Shaping a minibinder for a Leptinotarsa glutathione S-transferase

The surface this binder covers is made of helices, loops and a little strand, with greasy side chains lying among polar and charged ones. It belongs to putative glutathione S-transferase epsilon class member 3 from Leptinotarsa decemlineata. Nobody has measured binding here; every structure and outcome comes from computation.

Target sequence: MAPKLYWILASPPARAVVLCAKQLGIELDLIEVDLLNKEQFKPEFLKMNPLHTVPVLDDDGFIVSDSHAIMTYLVSNYRKGSSLYPEDVKQRSLVDQRLYFDSGTLFANHIRVCIPILYKGAKTISPDLLTALTEAYGVLEEYLQNSNYVAGDDLTIADFSIWTTITNSSAYLPAEEDKYPHIASWLKRMEETPNNDLNKSGGDFIRNVFKSILS

Starting binder, 65 residues: MSLEEFKNLKNFVAAFFAIEGDGYNPPPGMTEEEIEAAIKRAKKTMKKVYREHYGVPESVLKALD

Co-folded model of the target and the binder:
Amino acid sequence: MAPKLYWILASPPARAVVLCAKQLGIELDLIEVDLLNKEQFKPEFLKMNPLHTVPVLDDDGFIVSDSHAIMTYLVSNYRKGSSLYPEDVKQRSLVDQRLYFDSGTLFANHIRVCIPILYKGAKTISPDLLTALTEAYGVLEEYLQNSNYVAGDDLTIADFSIWTTITNSSAYLPAEEDKYPHIASWLKRMEETPNNDLNKSGGDFIRNVFKSILS
Amino acid sequence: MSLEEFKNLKNFVAAFFAIEGDGYNPPPGMTEEEIEAAIKRAKKTMKKVYREHYGVPESVLKALD
Repeated sequence: MAPKLYWILASPPARAVVLCAKQLGIELDLIEVDLLNKEQFKPEFLKMNPLHTVPVLDDDGFIVSDSHAIMTYLVSNYRKGSSLYPEDVKQRSLVDQRLYFDSGTLFANHIRVCIPILYKGAKTISPDLLTALTEAYGVLEEYLQNSNYVAGDDLTIADFSIWTTITNSSAYLPAEEDKYPHIASWLKRMEETPNNDLNKSGGDFIRNVFKSILS
Repeated sequence: MSLEEFKNLKNFVAAFFAIEGDGYNPPPGMTEEEIEAAIKRAKKTMKKVYREHYGVPESVLKALD
């Protein structure tokens, strides 16, 4: 039976899991969660994930949440030895560090921008929040100055995580090529992958949402 | 656009307002009134985006209210 993924297209972490699975040739049973009807608060969903977030993986009764944990599980369980999550300790440590950079810095600052706009009715973004996210872009540029992908010379799960985050944050803070030439080159490489249509669809929708809200 | 095509698109906005993935939903410290206001704004934004950028007719948008 195909593993179930509770997800939504607009979510960068959920989208990253689907991109990872497609790269590995793993079929997922994609179950969309209707958040406007509060499906994430139903007892069955809360039992799987008390944080009431997506993504959540159910692999034949094995339940795990957090997109990074899901992607490391998918590689280790279904494609052990894949360069998407290398087994070499030093290479793996860099992939792990880049994943933590995404969750703790890049994605975290993106979310700090999103909360006032999406939940609290703001029509403009605080300059301080943009400054913090701009500094995170500078760190990402530095990583990519030294390698073709975020964690080295090969595509890894960290690339999917960061690519989906920056695709969404680009809706209001474009990574301009004259400022970020290595991010720009890397984005071109990622956009040439066969699954780019999935990431583009999420990014296009988010761009339209921010255009609708921001003055 | 048909109702079925619209249903396939509707979850983008809902997901956007539910705090993406590895975080929390709703944000800590929101009152019940604030949460309901956020949901109303999300639905309004969803309809506007679908109408203006995806060409969804009003008759289809009304069917989802």

Every swap is in the binder, and each variant is built on and compared with the best design so far. At first that is the starting binder, which has no reliable placement on the target.

Q: What verdict does the prediction give F16→H + F17→M?

A: Neutral; predicted binding is flat. Replacing these aromatic residues in the binder's second helix leaves its placement uncertain, so there are no contacts to interpret. The starting design stays.

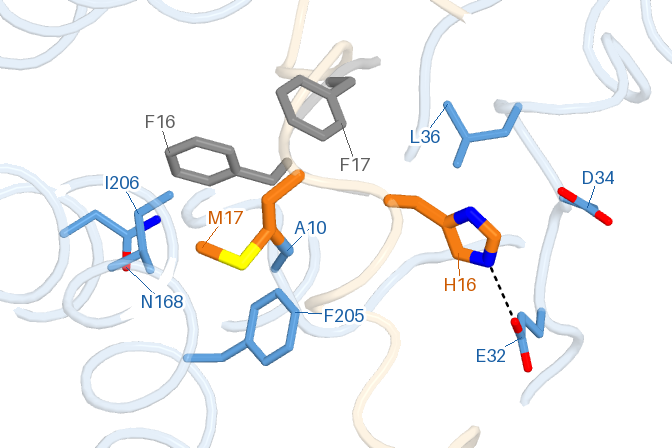
F16→H + F17→M near target A10, L36 and F205, with the old binder overlaid on the new pose, old side chains gray, new ones orange and target residues blue. Dashes in these pictures mark polar contacts in a single prediction; only those that persist from model to model count as bonds in the text.

Q: Does G21→D leave predicted binding unchanged?

A: Yes, essentially. A flexible loop glycine becomes an acid, but the binder still finds no definite position. The swap is dropped.

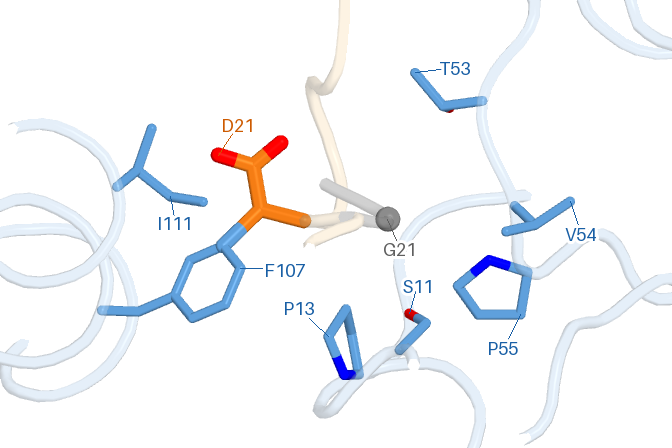
G21→D near target S11, P13 and T53.

Q: Before ordering I19→Y + D22→E + I39→M, should we expect it to hurt binding?

A: No, it is predicted to be about neutral. Changes to the second helix, the following loop and the third helix leave the pose unresolved, and none is kept.

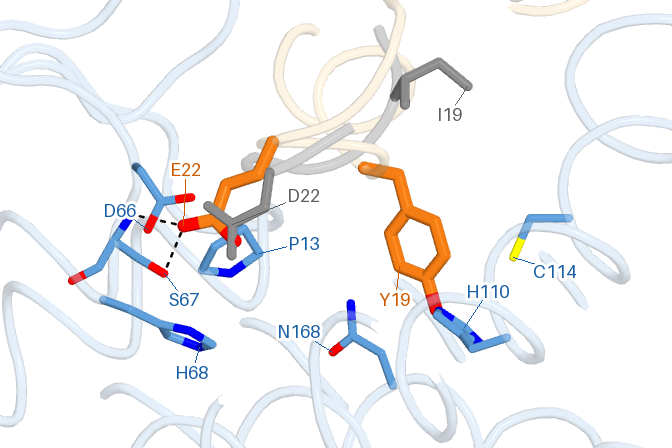
I19→Y + D22→E near target P13, H110 and N168, with the old binder overlaid.

Q: Claim: G21→D + P26→I and the best design so far are predicted to bind about equally. True or false?

A: True. Loop contacts do emerge, with binder D21 against target S11 and P13 and binder I26 against target F41, but they bring no clear advantage. The starting design remains.

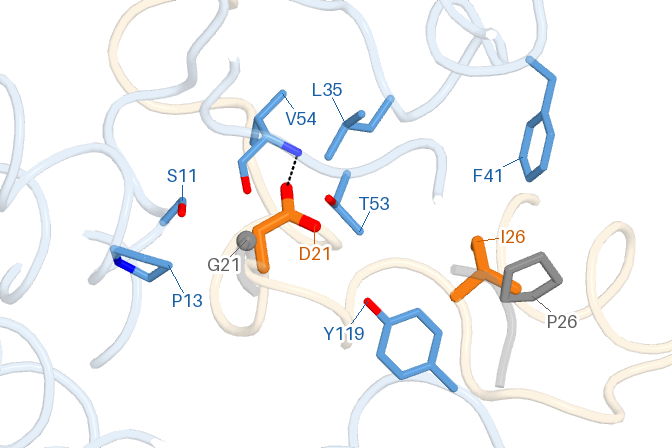
G21→D + P26→I near target S11, P13 and F41.

Q: In short, what is the expected effect of N11→S on binding?

A: Little or none is expected. The binder's new loop serine hydrogen-bonds to target E32, which apparently is too little to matter. The swap is set aside.

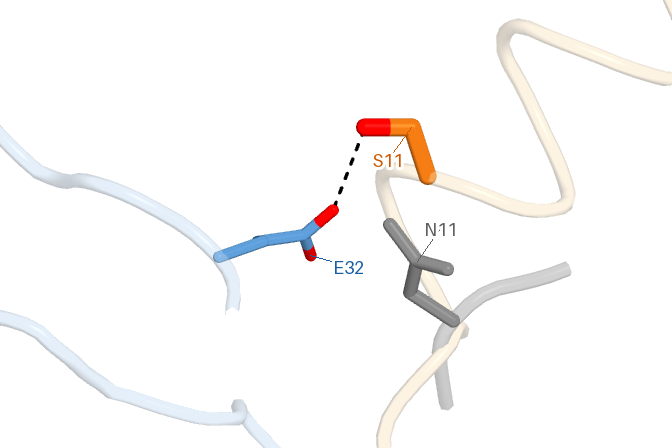
N11→S beside target E32, with the old binder overlaid.

Q: Does E20→I + V49→F compromise predicted recognition of the target?

A: No, predicted recognition is about the same. Binder I20, in the second helix, only grazes target F107, while binder F49, in the third, rests on target N208 and S212. Neither is kept.

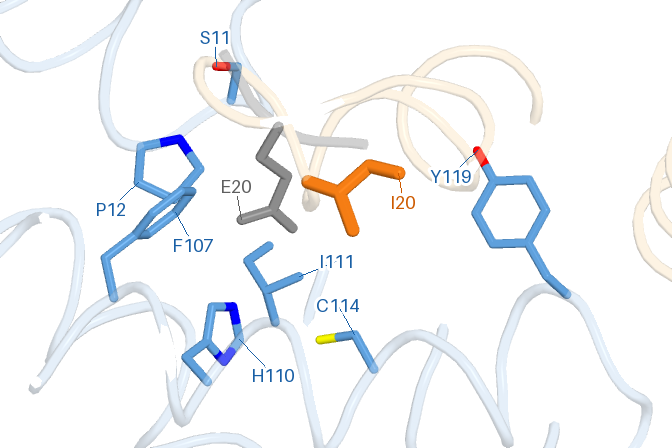
E20→I near target F107, H110 and I111.

Q: How does the prediction judge E20→A + H53→Y?

A: Very favourably; predicted binding rises sharply. The previously unplaced binder now sets A20 lightly against target F107, H110, I111, C114 and L118, while Y53, in its third helix, lies on target N208 and K211. Removing a long, charged side chain plausibly lets the second helix approach this mostly greasy patch, although the swaps are not tested separately. This becomes the best design so far.

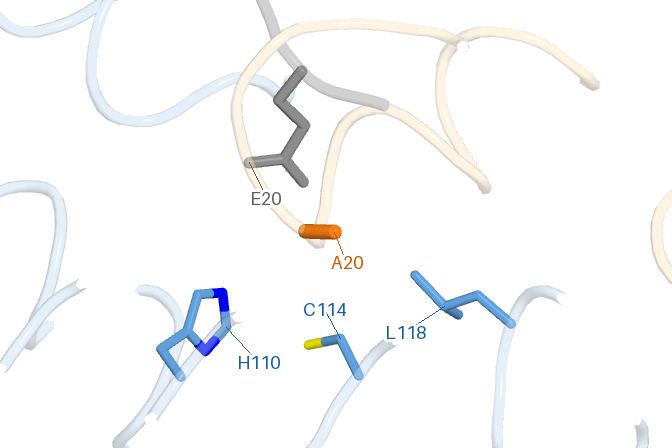
E20→A near target H110, C114 and L118, with the old binder overlaid.

Q: Is predicted binding unchanged by L9→P + Y53→H?

A: Yes, roughly. Binder loop position 9 has no lasting contact either way. Binder H53 keeps target N208 but loses K211, and binder Y24 picks up target L36. Tolerance of the original histidine suggests that A20 mattered more in the previous gain, though the proline clouds the comparison. Neither swap is kept.

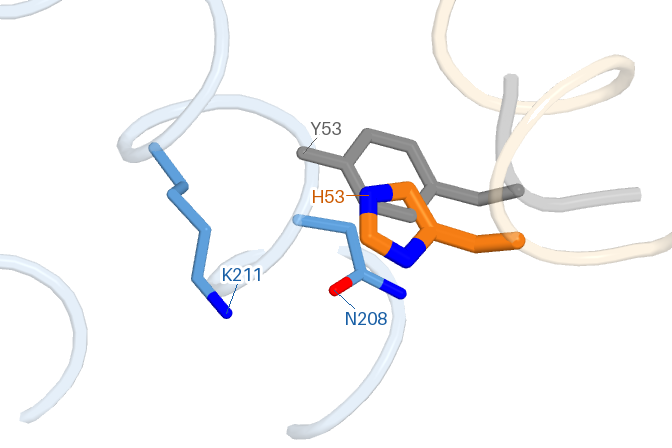
Y53→H beside target N208 and K211.

Q: If we order F12→P + T45→V, is binding predicted to suffer?

A: No, it is predicted to improve. Binder V45, in the third helix, meets target I213 as threonine did, but with a wholly nonpolar side chain. Binder position 12 stays clear of the target, where proline may steady the start of the second helix. Nearby, binder K10 gains packing and backbone-mediated hydrogen bonds with target E32, while binder Y53 loses target K211. Either swap could be responsible, and both carry forward.

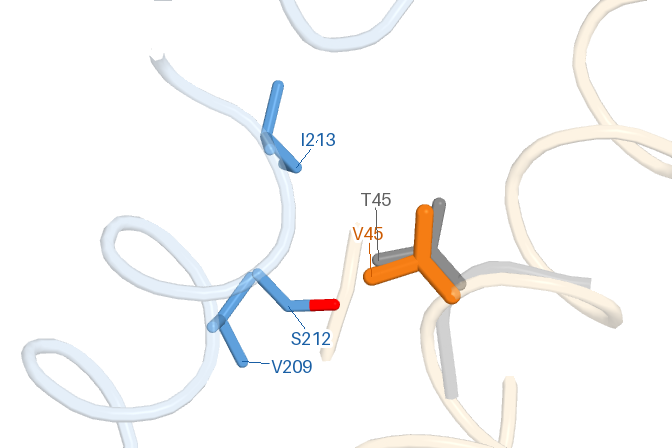
T45→V near target V209, S212 and I213.

Q: True or false: A18→R + V45→L is predicted to bind about as well as the best design so far?

A: False; it is predicted to bind worse. Binder R18, in the second helix, touches target I8 and A10 as alanine did, and binder L45 reaches target S212 as well as I213. Further contacts appear, including binder I19 with target L118, so lost packing is no explanation. A bulky charge beside nonpolar residues may be costly, but leucine could also contribute. Both are discarded.

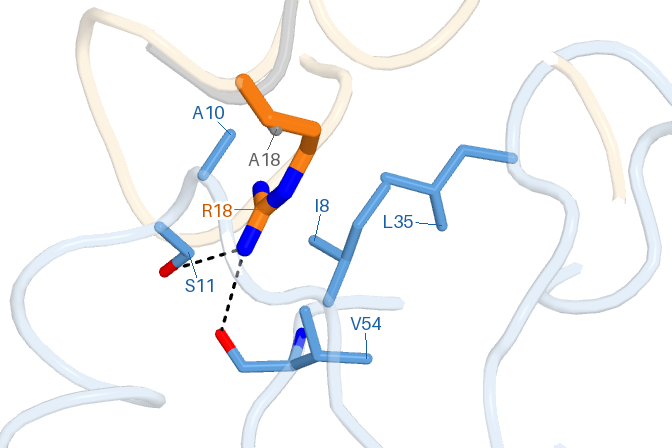
A18→R near target I8, A10 and L35.

Q: Briefly, what should A15→D + A20→V + R41→K do to binding?

A: It is expected to weaken it. Binder D15, in the second helix, puts an acid against nonpolar target I8, A10 and F205, close to the like charge of target E32. Binder A20 had packed on target C114 and hydrogen-bonded through its backbone to H110; valine gives up both for target I111. In the third helix, binder K41 bonds to the backbone of target I117, abandoning arginine's bond to the Y119 backbone and its contact with G121. Any of these could hurt, and none is kept.

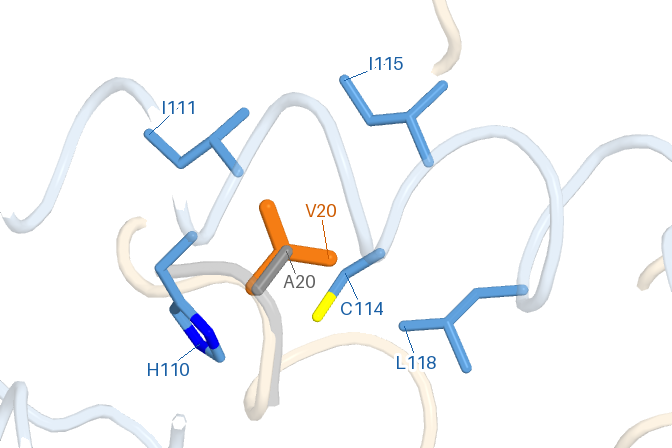
A20→V near target H110, I111 and C114.

Q: Is predicted recognition compromised by A20→F + Y53→K?

A: Yes, predicted recognition declines. Binder F20 loses alanine's hold on target H110 and C114 and merely brushes I111 and L118, suggesting that a large ring keeps the backbone away. Binder K53 still meets target N208 but brings a positive charge near K211. The blame cannot be divided, and both swaps are dropped.

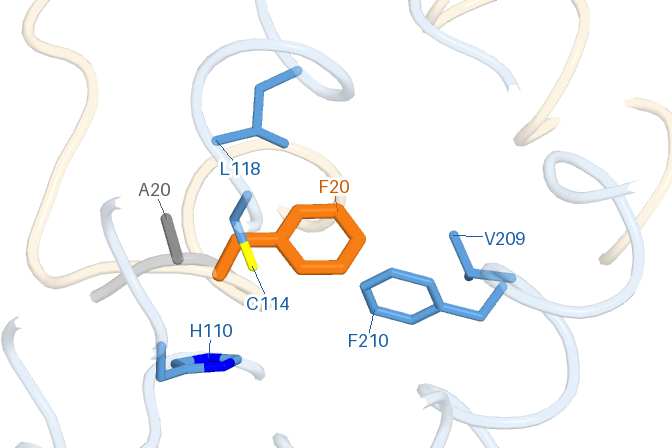
A20→F near target H110, C114 and L118.

Q: What is the computed verdict on D22→Y?

A: Neutral; predicted binding holds level. This binder loop position keeps its packing on target T53 and its backbone-to-backbone hydrogen bond with V54. The ring adds target F107 and I111, and binder A14 gains target L35, without clear benefit. The backbone bond may matter more than the side chain. D22 stays.

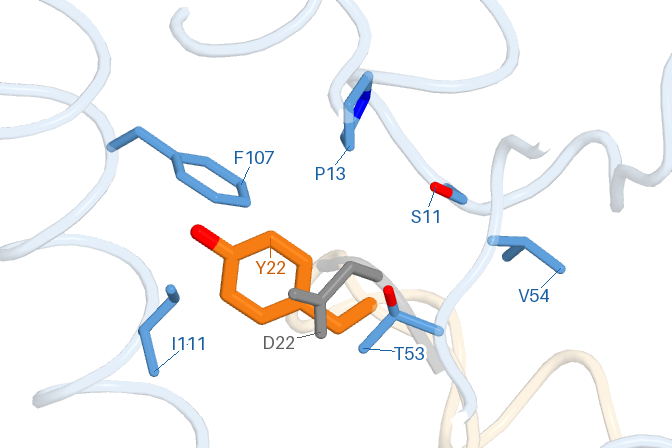
D22→Y near target T53, V54, F107 and I111.

Q: Does K10→Y + M30→L leave predicted binding where it is?

A: No, predicted binding falls. Binder K10 had formed a salt bridge with target E39, hydrogen-bonded to E32 and packed on E32 and D34. Tyrosine trades that acidic patch for target L9 and F205. Binder N11 also loses packing on target D34, and binder Y54 on target F205. Since binder loop position 30 touches target Y119 either way, losing the lysine is the likelier cause. Neither swap is kept.

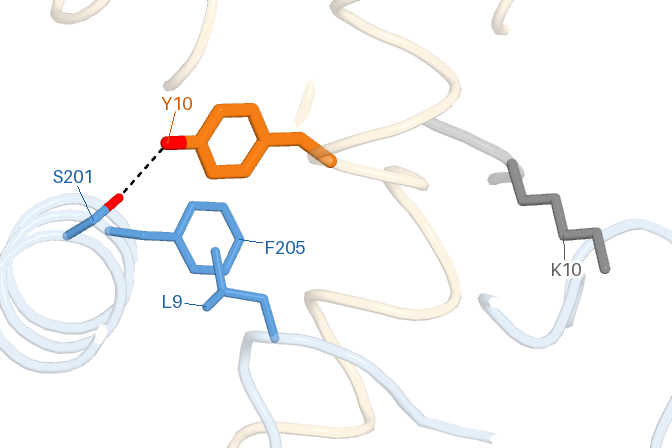
K10→Y near target L9, S201 and F205, with the old binder overlaid.

Q: Before G21→S + D22→F goes on an order sheet, is it expected to hurt binding?

A: No, it is predicted to be essentially neutral. The binder loop retains its backbone bonds, from position 21 to target S11 and from 22 to target V54. Binder F22 adds target P13 and F107, and binder A20 adds packing on target H110 and I111, yet again the extra contact does not pay. The best design so far stands.

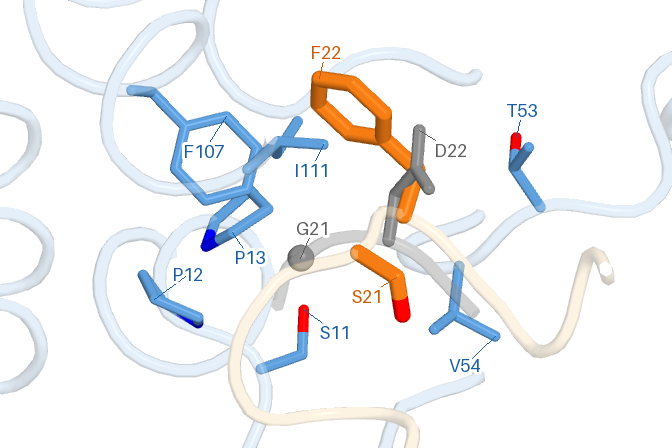
G21→S + D22→F near target S11, P13, V54 and F107.

Q: Claim: N11→H + G21→F matches the best design so far in predicted binding. True or false?

A: False; predicted binding is weaker. Binder H11 keeps asparagine's hydrogen bond to target D34 and extends to E32 and V33, but neighbouring binder K10 loses its bond to the target E32 backbone and its packing on D34. Binder F21 touches target I111 while forfeiting glycine's backbone bond to target S11. Either swap may disturb a loop anchor, and both are left behind.

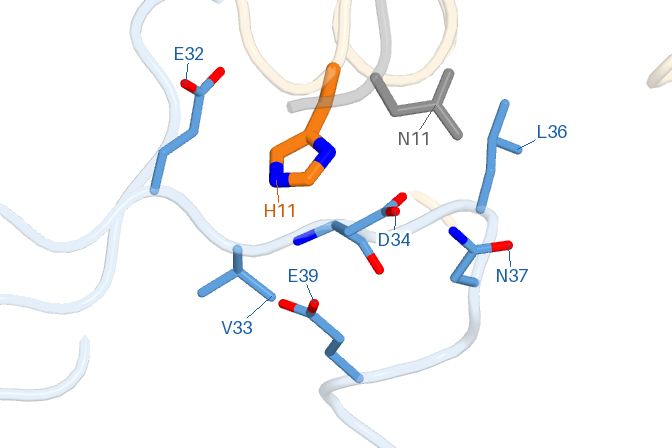
N11→H near target E32, V33 and D34.

Q: For a short report, what effect is expected from A15→L + S59→E + V60→A?

A: It is expected to enhance binding. Binder A15 reached only target F205, whereas leucine also covers I8 and A10. Aspartate touched the same residues in a variant that fared worse, which suggests that nonpolar character matters here. Binder positions 59 and 60, in the fourth helix, make no persistent target contact, though they could help indirectly. All three swaps carry forward.

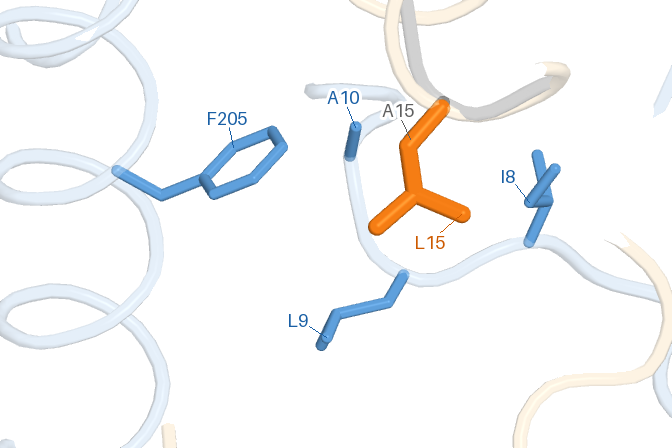
A15→L near target I8, A10 and F205.

Q: Does L15→I compromise recognition in the prediction?

A: No, predicted recognition improves, and this swap acts alone. Binder I15 meets the same target I8, A10 and F205, but its surroundings shift. Binder I19 gains target L118 and F205, binder M46 moves from target F205 to V209, binder A18 loses target A10, and binder Y50 loses target F205. Isoleucine branches closer to the backbone and may seat the helix more snugly. The swap is kept.

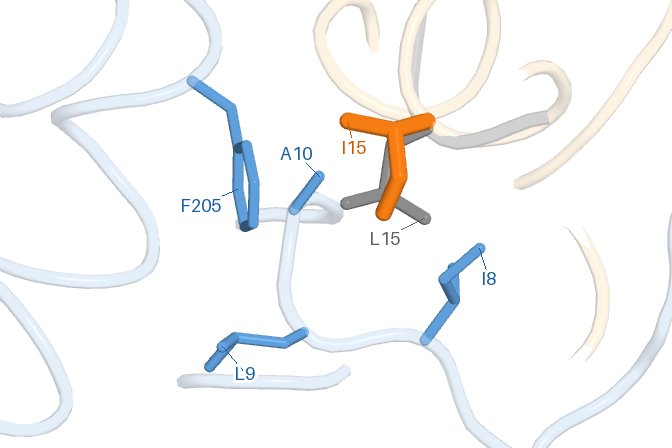
L15→I near target I8, A10 and F205.

That variant is the best overall, with a confidently modelled interface and far better predicted binding than the start. It carries F12→P + A15→I + E20→A + T45→V + H53→Y + S59→E + V60→A.

Final binder: MSLEEFKNLKNPVAIFFAIAGDGYNPPPGMTEEEIEAAIKRAKKVMKKVYREYYGVPEEALKALD

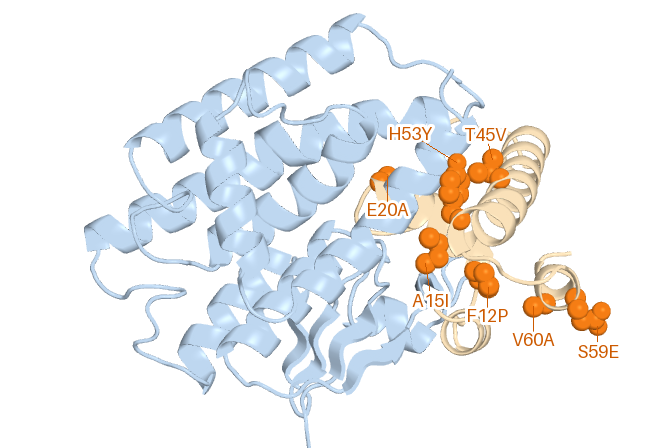
The whole final complex, with the target pale blue, the binder pale orange and side chains that differ from the start as orange spheres.

The predictions favor a nonpolar second helix at the heart of the interface. Binder position 15 suits isoleucine against target I8, A10 and F205. Position 20 suits a small alanine, with its backbone bonded to target H110. Binder F16, F17 and I19 cover target L118 and other greasy residues, although their individual worth is untested in this pose.

Around that core, the predictions favor keeping binder K10 and N11 at the acidic patch of target E32, D34 and E39, and preserving the backbone bonds from binder 21 and 22 to target S11 and V54. A small residue suits 21, while aromatic rings at 22 are tolerated without gain. In the third helix, the favored design has R41 at the target Y119 backbone, nonpolar V45 on target I213 and an uncharged ring at 53 beside target N208.

The features to avoid, all inferred from combined swaps, are charge at binder 15, 18 or 20, bulk at 20 or 21, loss of the lysine at 10, and a positive charge at 53 facing target K211.